The starting design was an antibody Fv directed at a DUF6455 domain-containing protein from Rhodobacterales. All structures here were generated by a model, and the effects on binding were predicted from them, not measured.

Target: MGFFSKLDKHADLMGGMADRVGLDMAEKMVDESVANGYRAAIIRCATCREAGACAQWQAEHATAEHTPAYCRNAGWFEALVTK

Starting design, numbered sequentially along each chain: VH: EVQLVESGGGLVQPGGSLRLSCAASGFTFKYSFMNWVRQAPGKGLEWVGEIYTVDNSVTTHYAESVKGRFTISRDDSKNSLYLQMNSLKTEDTAVYYCARWADGGIYDGGESTTKDPWGQGTTVTVSS VL: DIVMTQTPLSLSVTPGQPASISCKSSQSDLDDDIEGLVNWVLQKPGQSPQRLIYENSNRDSGVPDRFSGSGSGTDFTLKISRVEAEDVGVYYCMQMKQDDTFGQGTKLEIK

Modelled complex:
């Protein structure tokens, strides 16, 4: 059970961060190139040391212009925002 | 142009101390993920440690082989990364590289970089 | 701690022939079917290391398409479809986890 359950938790964190920076991931995932990058984005969150800080930051911010500095997906999100 | 330049290497006796510097230019250094990597003569690459920012404070992590003896710090106003090495051992003899390679984004307006720069290295020799 | 084991440690290739380098991680995350993120780094003679492949299979800008990376679970592979003289050097796999870890390196030489 660990693999899918673990990815679900990190997908929630990744999706929550996307929401805060104004990305609709369901809409963006229609683009095949975005869908191909989605798994790597979740793996970046799974290997991130700062999941606790991320969850707390998301609870404190309903919206934001940018991710926190430690976010390993900041560059990927920025590319998606500017598309 | 993205550049990293290491300095401060030299000859030191076992038990001694040495401080390495890494000057950065050509990218937004503040909040960047920075690393130290070393390479002993004739050997492979070995990660030494990392430094990055969480909530305006720095966070560091170290390889077990250097934990407690080496300290990574940074000065964002000088675009500089540092490695303080104490209680040096002969096995610490190596070329030391600074590098930026985290796949995480660069804070400061959402700027992103695909380049993963390494410096030219600075040599530390620990010998009696 | 995670150990990255490369095979072979040395490789001598006739120009124009393919080469394949294997990298195995000692431990996956919670399950063995979780794909890791591995970078491939080349250190040419007398030079600093430089990244070739990031996140298993993505080539960095300027890297020829004869280089390809793949990975599944704890097993990762770098392939060079047609080795050229400029490809000589030492290749390292590297895992981007809590303790960033390099493989031992694979020295590529021209026969």
């Amino acid at each position: 059970m660990g693999f899918f359950s673990k990815l679900d938790k990190h997908a929630d964190l990744m999706g929550g961060m996307a929401d805060r920076v104004g990305l609709d991931m369901a809409e963006k995932m229609v683009d095949e190139s975005v869908a191909n990058g989605y798994r790597a984005a979740i793996i970046r969150c799974a290997t991130c040391r700062e999941a606790g800080a991320c969850a707390q930051w998301q609870a404190e911010h309903a919206t934001a212009e940018h991710t926190p500095a430690y976010c390993r997906n900041a560059g990927w999100f920025e590319a998606l925002v500017t598309k | 142009e993205v550049q990293l330049v290491e300095s401060g290497g030299g000859l030191v006796q076992p038990g001694g101390s040495l401080r390495l510097s890494c000057a950065a230019s050509g990218f937004t250094f503040k909040y960047s993920f920075m690393n130290w990597v070393r390479q002993a003569p004739g050997k492979g690459l070995e990660w030494v440690g990392e430094i990055y920012t969480v909530d305006n404070s720095v966070t560091t992590h170290y390889a077990e082989s250097v934990k407690g003896r080496f300290t990574i710090s940074r000065d964002d106003s000088k675009n500089s990364l540092y490695l303080q090495m104490n209680s040096l051992k002969t096995e610490d003899t190596a070329v030391y590289y600074c590098a930026r390679w985290a796949d995480g984004g660069i804070y400061d307006g959402g700027e992103s970089t695909t380049k993963d720069p390494w410096g030219q290295g600075t040599t530390v020799t620990v010998s009696s | 701690d995670i150990v990255m084991t490369q095979t072979p440690l040395s490789l001598s290739v006739t120009p124009g022939q393919p080469a394949s380098i294997s990298c195995k991680s000692s431990q996956s995350d919670l399950d063995d079917d979780i794909e890791g993120l591995v970078n491939w780094v080349l250190q040419k003679p007398g030079q600093s290391p430089q990244r070739l492949i990031y996140e298993n299979s993505n080539r960095d800008s300027g890297v020829p398409d004869r280089f390809s990376g793949s990975g599944s679970g704890t097993d990762f592979t770098l392939k060079i479809s047609r080795v050229e003289a400029e490809d000589v050097g030492v290749y390292y796999c590297m895992q981007m986890k809590q303790d960033d870890t390099f493989g031992q390196g694979t020295k590529l030489e021209i026969k």

Heavy-chain Y31, F33, Y52 and V54 covered the target loop residues E50, A69 and Y70. Target R49 formed salt bridges with heavy-chain E50 and light-chain D99. Along a target helix, light-chain E35 and E55 paired with R39 and R44, while light-chain L37 rested against I43 and R44.

## Mutant 1

Heavy-chain S112D with light-chain E35I came out behind in the prediction. Isoleucine exchanged the salt bridge to target R39 for nonpolar contact with I43, and light-chain K97 lost its contact with target T47. Neither residue at 112 steadily touched the target, so the lost charge pair was the likelier cause.

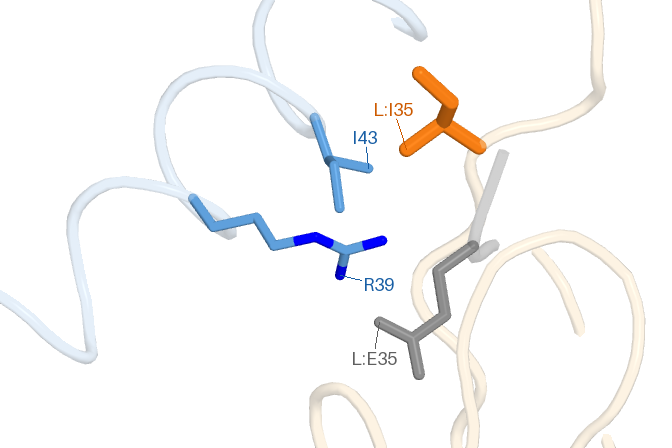
Light-chain E35I beside target R39 and I43, with the old side chain gray, the new one orange and target residues blue. Throughout, dashed lines are the polar contacts of just the one model drawn; the text goes by what most predictions agree on, which may be fewer bonds.

## Mutant 2

With heavy-chain E50D and G109S and light-chain E55G, the modelled interaction got much weaker. The two glutamates had paired with target R49 and R44, whereas G109 had no steady contact. Shortening one acid and removing the other may have disrupted those pairs, but the mutant could not be placed reliably.

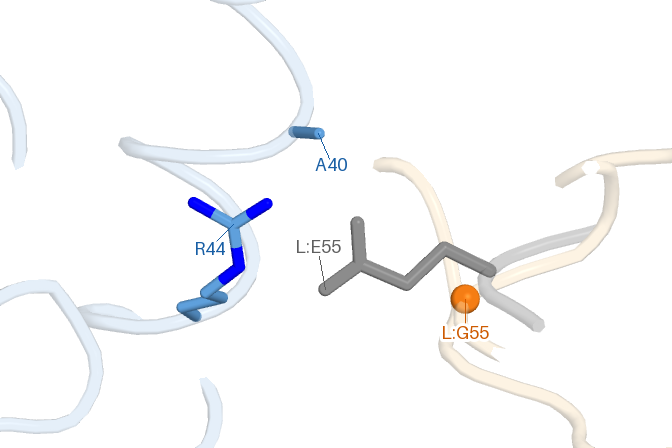
Light-chain E55G near target A40 and R44, overlaid on the earlier pose.

## Mutant 3

Heavy-chain D103Q and light-chain M96N left the prediction about level and were not kept. Glutamine lay against target R72, which aspartate had only grazed, while position 96 stayed in marginal contact.

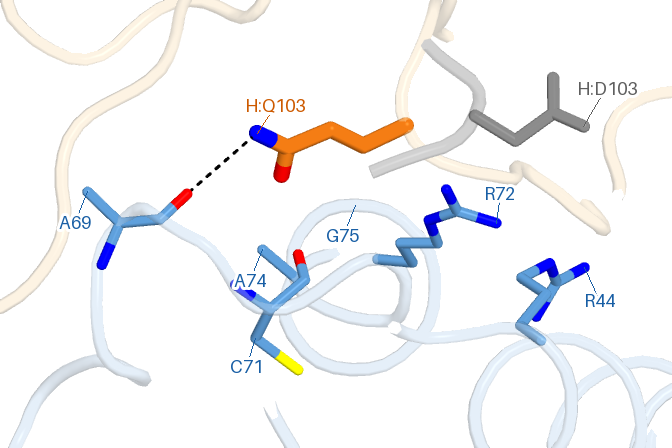
Heavy-chain D103Q with target residues including R44 and R72.

## Mutant 4

The predicted effect of heavy-chain Y52W and D55V was strongly negative. Y52 had hydrogen-bonded to target E50 and leaned on Y70, which D55 merely brushed. No dependable pose emerged, but tryptophan's larger ring, lacking the hydroxyl, plausibly suited this site poorly.

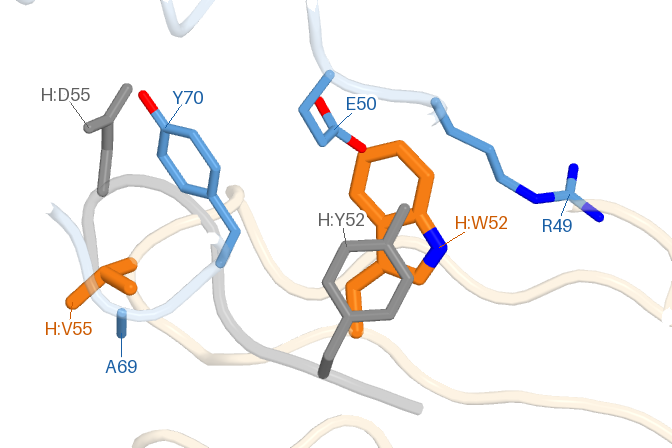
Heavy-chain Y52W and D55V near target R49, E50, A69 and Y70, overlaid on the earlier pose.

## Mutant 5

Heavy-chain F33Q plus V54L came out behind in the prediction. Both original residues had nestled against target Y70, and V54 also met target E50. The new arrangement was uncertain; losing an aromatic ring or crowding the patch with leucine could each have contributed.

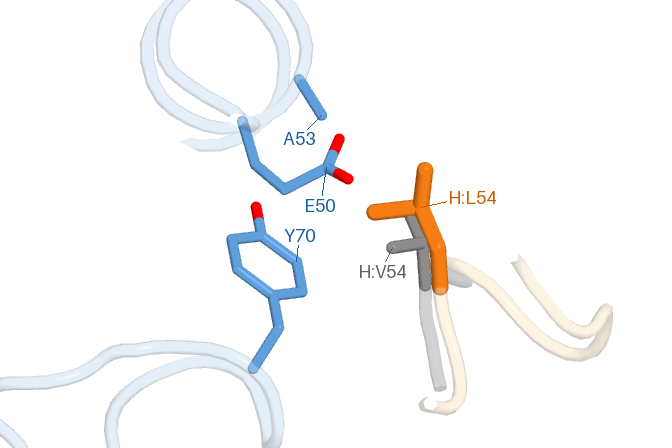
Heavy-chain V54L beside target E50, A53 and Y70.

## Mutant 6

Combining heavy-chain Y31F with light-chain L37E made the modelled interaction far weaker, with no reliable placement. Y31, beside target A69, lost only a hydroxyl. Replacing the leucine against target I43 and R44 seemed costlier, since it could bury a charge against nonpolar atoms.

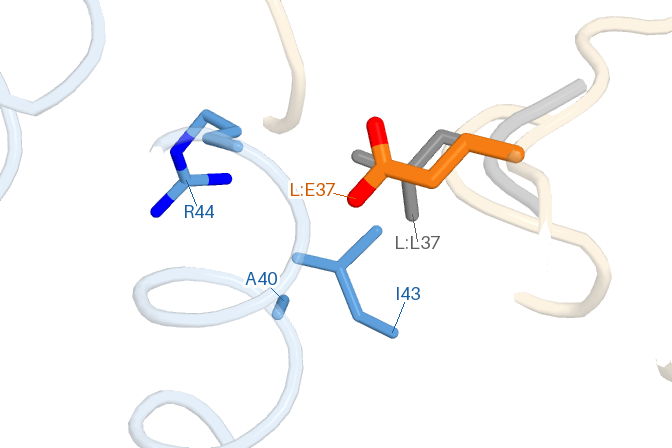
Light-chain L37E beside target A40, I43 and R44.

## Mutant 7

Heavy-chain Y52F and G105R fell far behind in the prediction. Phenylalanine lacked the hydroxyl that had bonded to target E50, and arginine added bulk where glycine had skimmed the target around R72 and G75. With the pose unresolved, either could have been responsible.

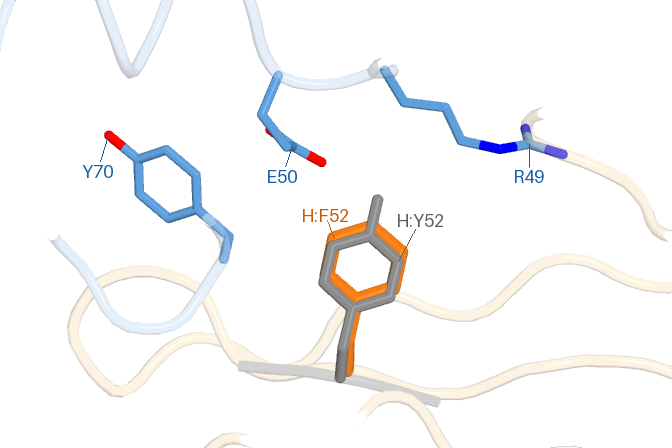
Heavy-chain Y52F near target R49, E50 and Y70, overlaid on the earlier pose.

## Mutant 8

For light-chain G36I and Q98G the predicted effect was positive, making this the best design so far. Isoleucine brushed target I43, where glycine had made no steady contact. Position 98 kept its hydrogen bond to target R49, which needed only the backbone. Light-chain M96 also gained a backbone hydrogen bond to target R72. Neither mutation could be credited alone.

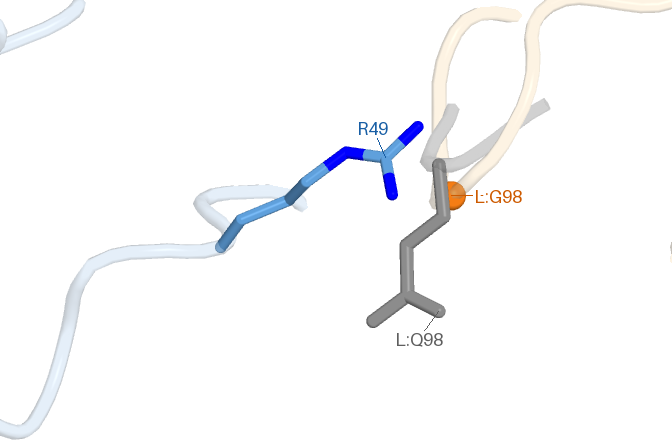
Light-chain Q98G beside target R49.

## Mutant 9

Adding heavy-chain Y52F and light-chain D32N to mutant 8 greatly weakened the modelled interaction and left the pose uncertain. D32 had no steady target contact, so suspicion fell on the missing tyrosine hydroxyl and its bond to target E50.

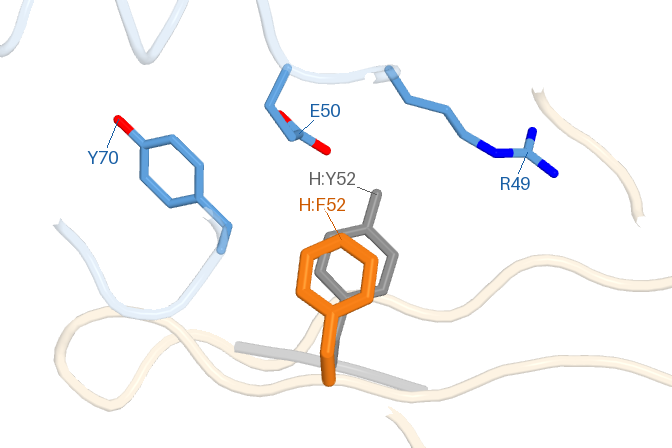
Heavy-chain Y52F laid onto the earlier pose, with target R49, E50 and Y70.

## Mutant 10

Heavy-chain E50Q with light-chain M96V made little predicted difference, and mutant 8 was retained. The salt bridge to target R49 and the backbone bond to R72 disappeared. New contacts, from heavy-chain D103 to target R44 and light-chain L37 to target A40, may have compensated.

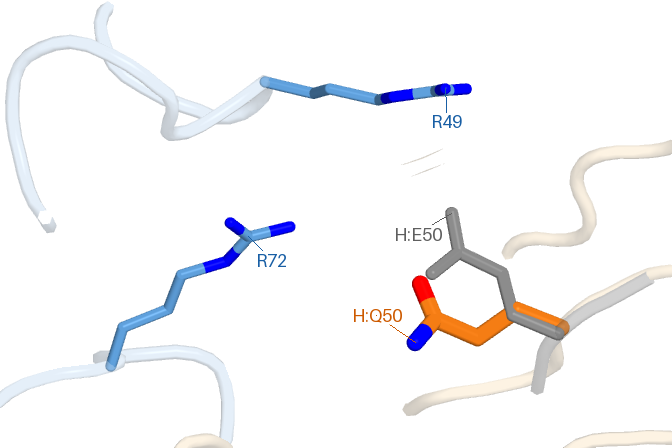
Heavy-chain E50Q beside target R49 and R72.

## Mutant 11

Heavy-chain D103K and light-chain M96W came out ahead in the prediction and were carried forward. Lysine lay against target R72 as aspartate had, but brought like charges together. Tryptophan lost the backbone bond to R72 and only grazed it and T47. These contacts did not explain the gain.

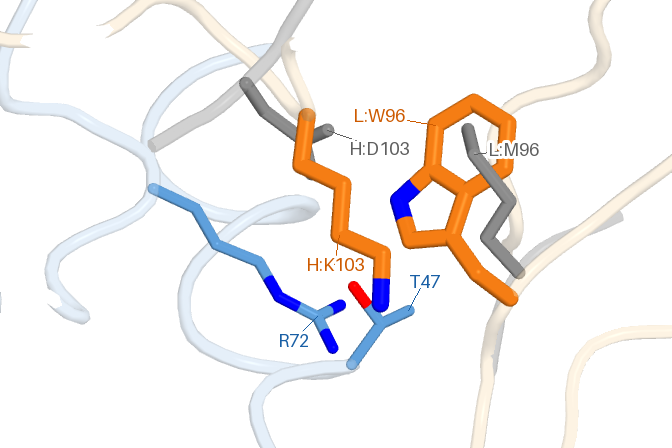
Heavy-chain D103K and light-chain M96W beside target T47 and R72.

## Mutant 12

Against mutant 11, heavy-chain Y52R and G105Q had a large negative predicted effect. No trustworthy pose resulted. Although arginine could in principle pair with target E50, it probably could not reproduce tyrosine's fit against Y70. Glutamine may also have crowded the target near G75.

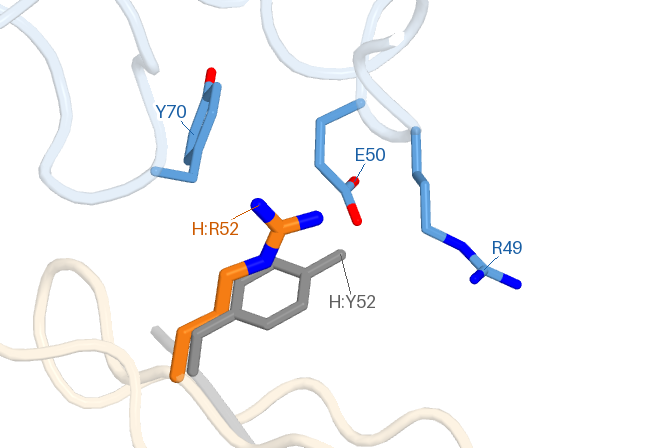
Heavy-chain Y52R near target R49, E50 and Y70, overlaid on the earlier pose.

## Mutant 13

Heavy-chain Y52R and G104D, together with light-chain D33T, came out far behind in the prediction and gave no clear placement. G104 had lightly touched target R44 and R72, and D33 target L7. Losing tyrosine's ring and hydrogen bond was again a likely cause, though replacing the flexible glycine may have added to it.

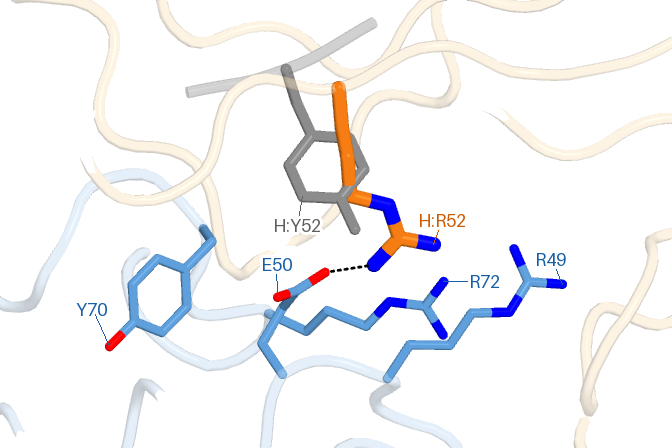
Heavy-chain Y52R beside target R49, E50, Y70 and R72.

## Mutant 14

With heavy-chain K103F and light-chain W96M and K97R, the modelled interaction got stronger, and all three were kept. Phenylalanine met target R72 without lysine's like charge, and the restored methionine regained its backbone bond to R72. R97 kept the contact with target T47 and also reached A46, hydrogen-bonding to its backbone.

Heavy-chain G104 gained backbone-to-backbone hydrogen bonds with target R72 and W76, and heavy-chain T53 settled against target A69. Any of these changes could have contributed.

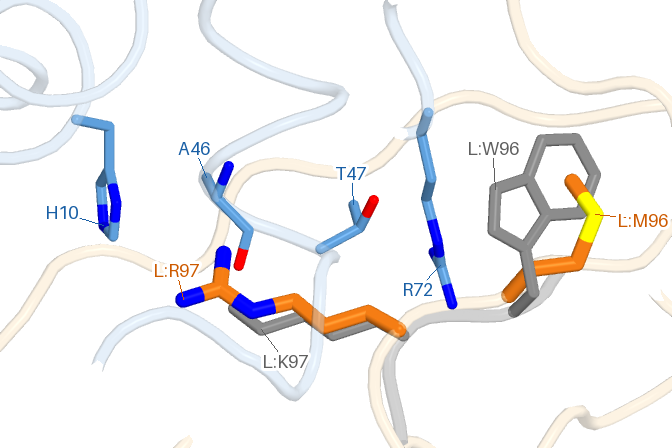
Light-chain K97R and W96M with target H10, A46, T47 and R72.

## Mutant 15

Heavy-chain E50D and S112N were about neutral in the prediction and were not adopted. Aspartate lost the salt bridge to target R49, while asparagine stayed against target G75 and added a hydrogen bond to its backbone. This tolerance of E50D suggested that light-chain E55G had been the main liability in mutant 2.

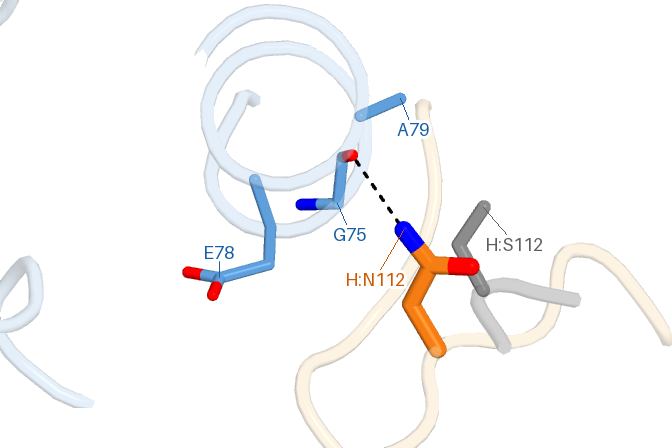
Heavy-chain S112N beside target G75, E78 and A79.

## The final design and what the target favored

Mutant 14 was the best overall, far ahead of the start in the prediction. It carried heavy-chain D103F and light-chain G36I, K97R and Q98G.

Final design: VH: EVQLVESGGGLVQPGGSLRLSCAASGFTFKYSFMNWVRQAPGKGLEWVGEIYTVDNSVTTHYAESVKGRFTISRDDSKNSLYLQMNSLKTEDTAVYYCARWAFGGIYDGGESTTKDPWGQGTTVTVSS VL: DIVMTQTPLSLSVTPGQPASISCKSSQSDLDDDIEILVNWVLQKPGQSPQRLIYENSNRDSGVPDRFSGSGSGTDFTLKISRVEAEDVGVYYCMQMRGDDTFGQGTKLEIK

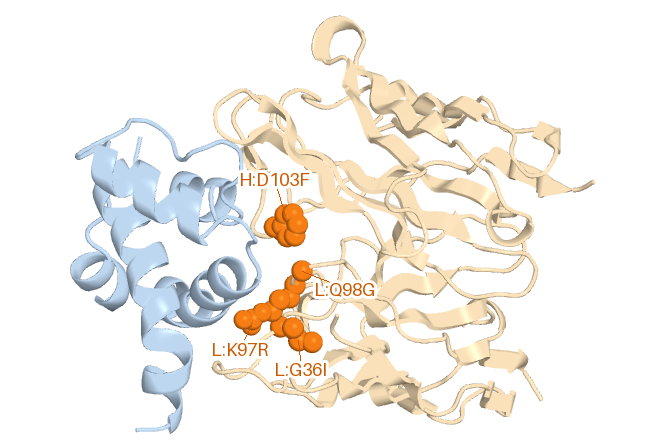
The final complex, with the target pale blue, the binder pale orange and side chains differing from the start as orange spheres.

On the heavy chain, the predictions favored tyrosine at 52, offering a hydroxyl to target E50 and a ring to Y70, flanked by aromatic F33 and compact V54. They also favored an aromatic residue at 103 against target R72, followed by glycines at 104 and 105 that bonded to the target backbone.

On the light chain, they favored acids at 35 and 55 for target R39 and R44, and nonpolar residues at 36 and 37 near I43. The best combination also had arginine at 97 reaching target A46, backbone bonds from 96 and 98, and the untested D99 paired with target R49.

Heavy-chain E50's salt bridge appeared dispensable. The predictions argued against replacing heavy-chain Y52, enlarging heavy-chain G104 or G105, putting a charge at light-chain 37, or removing the acids facing the target helix, although each of those mutations was tried only alongside others.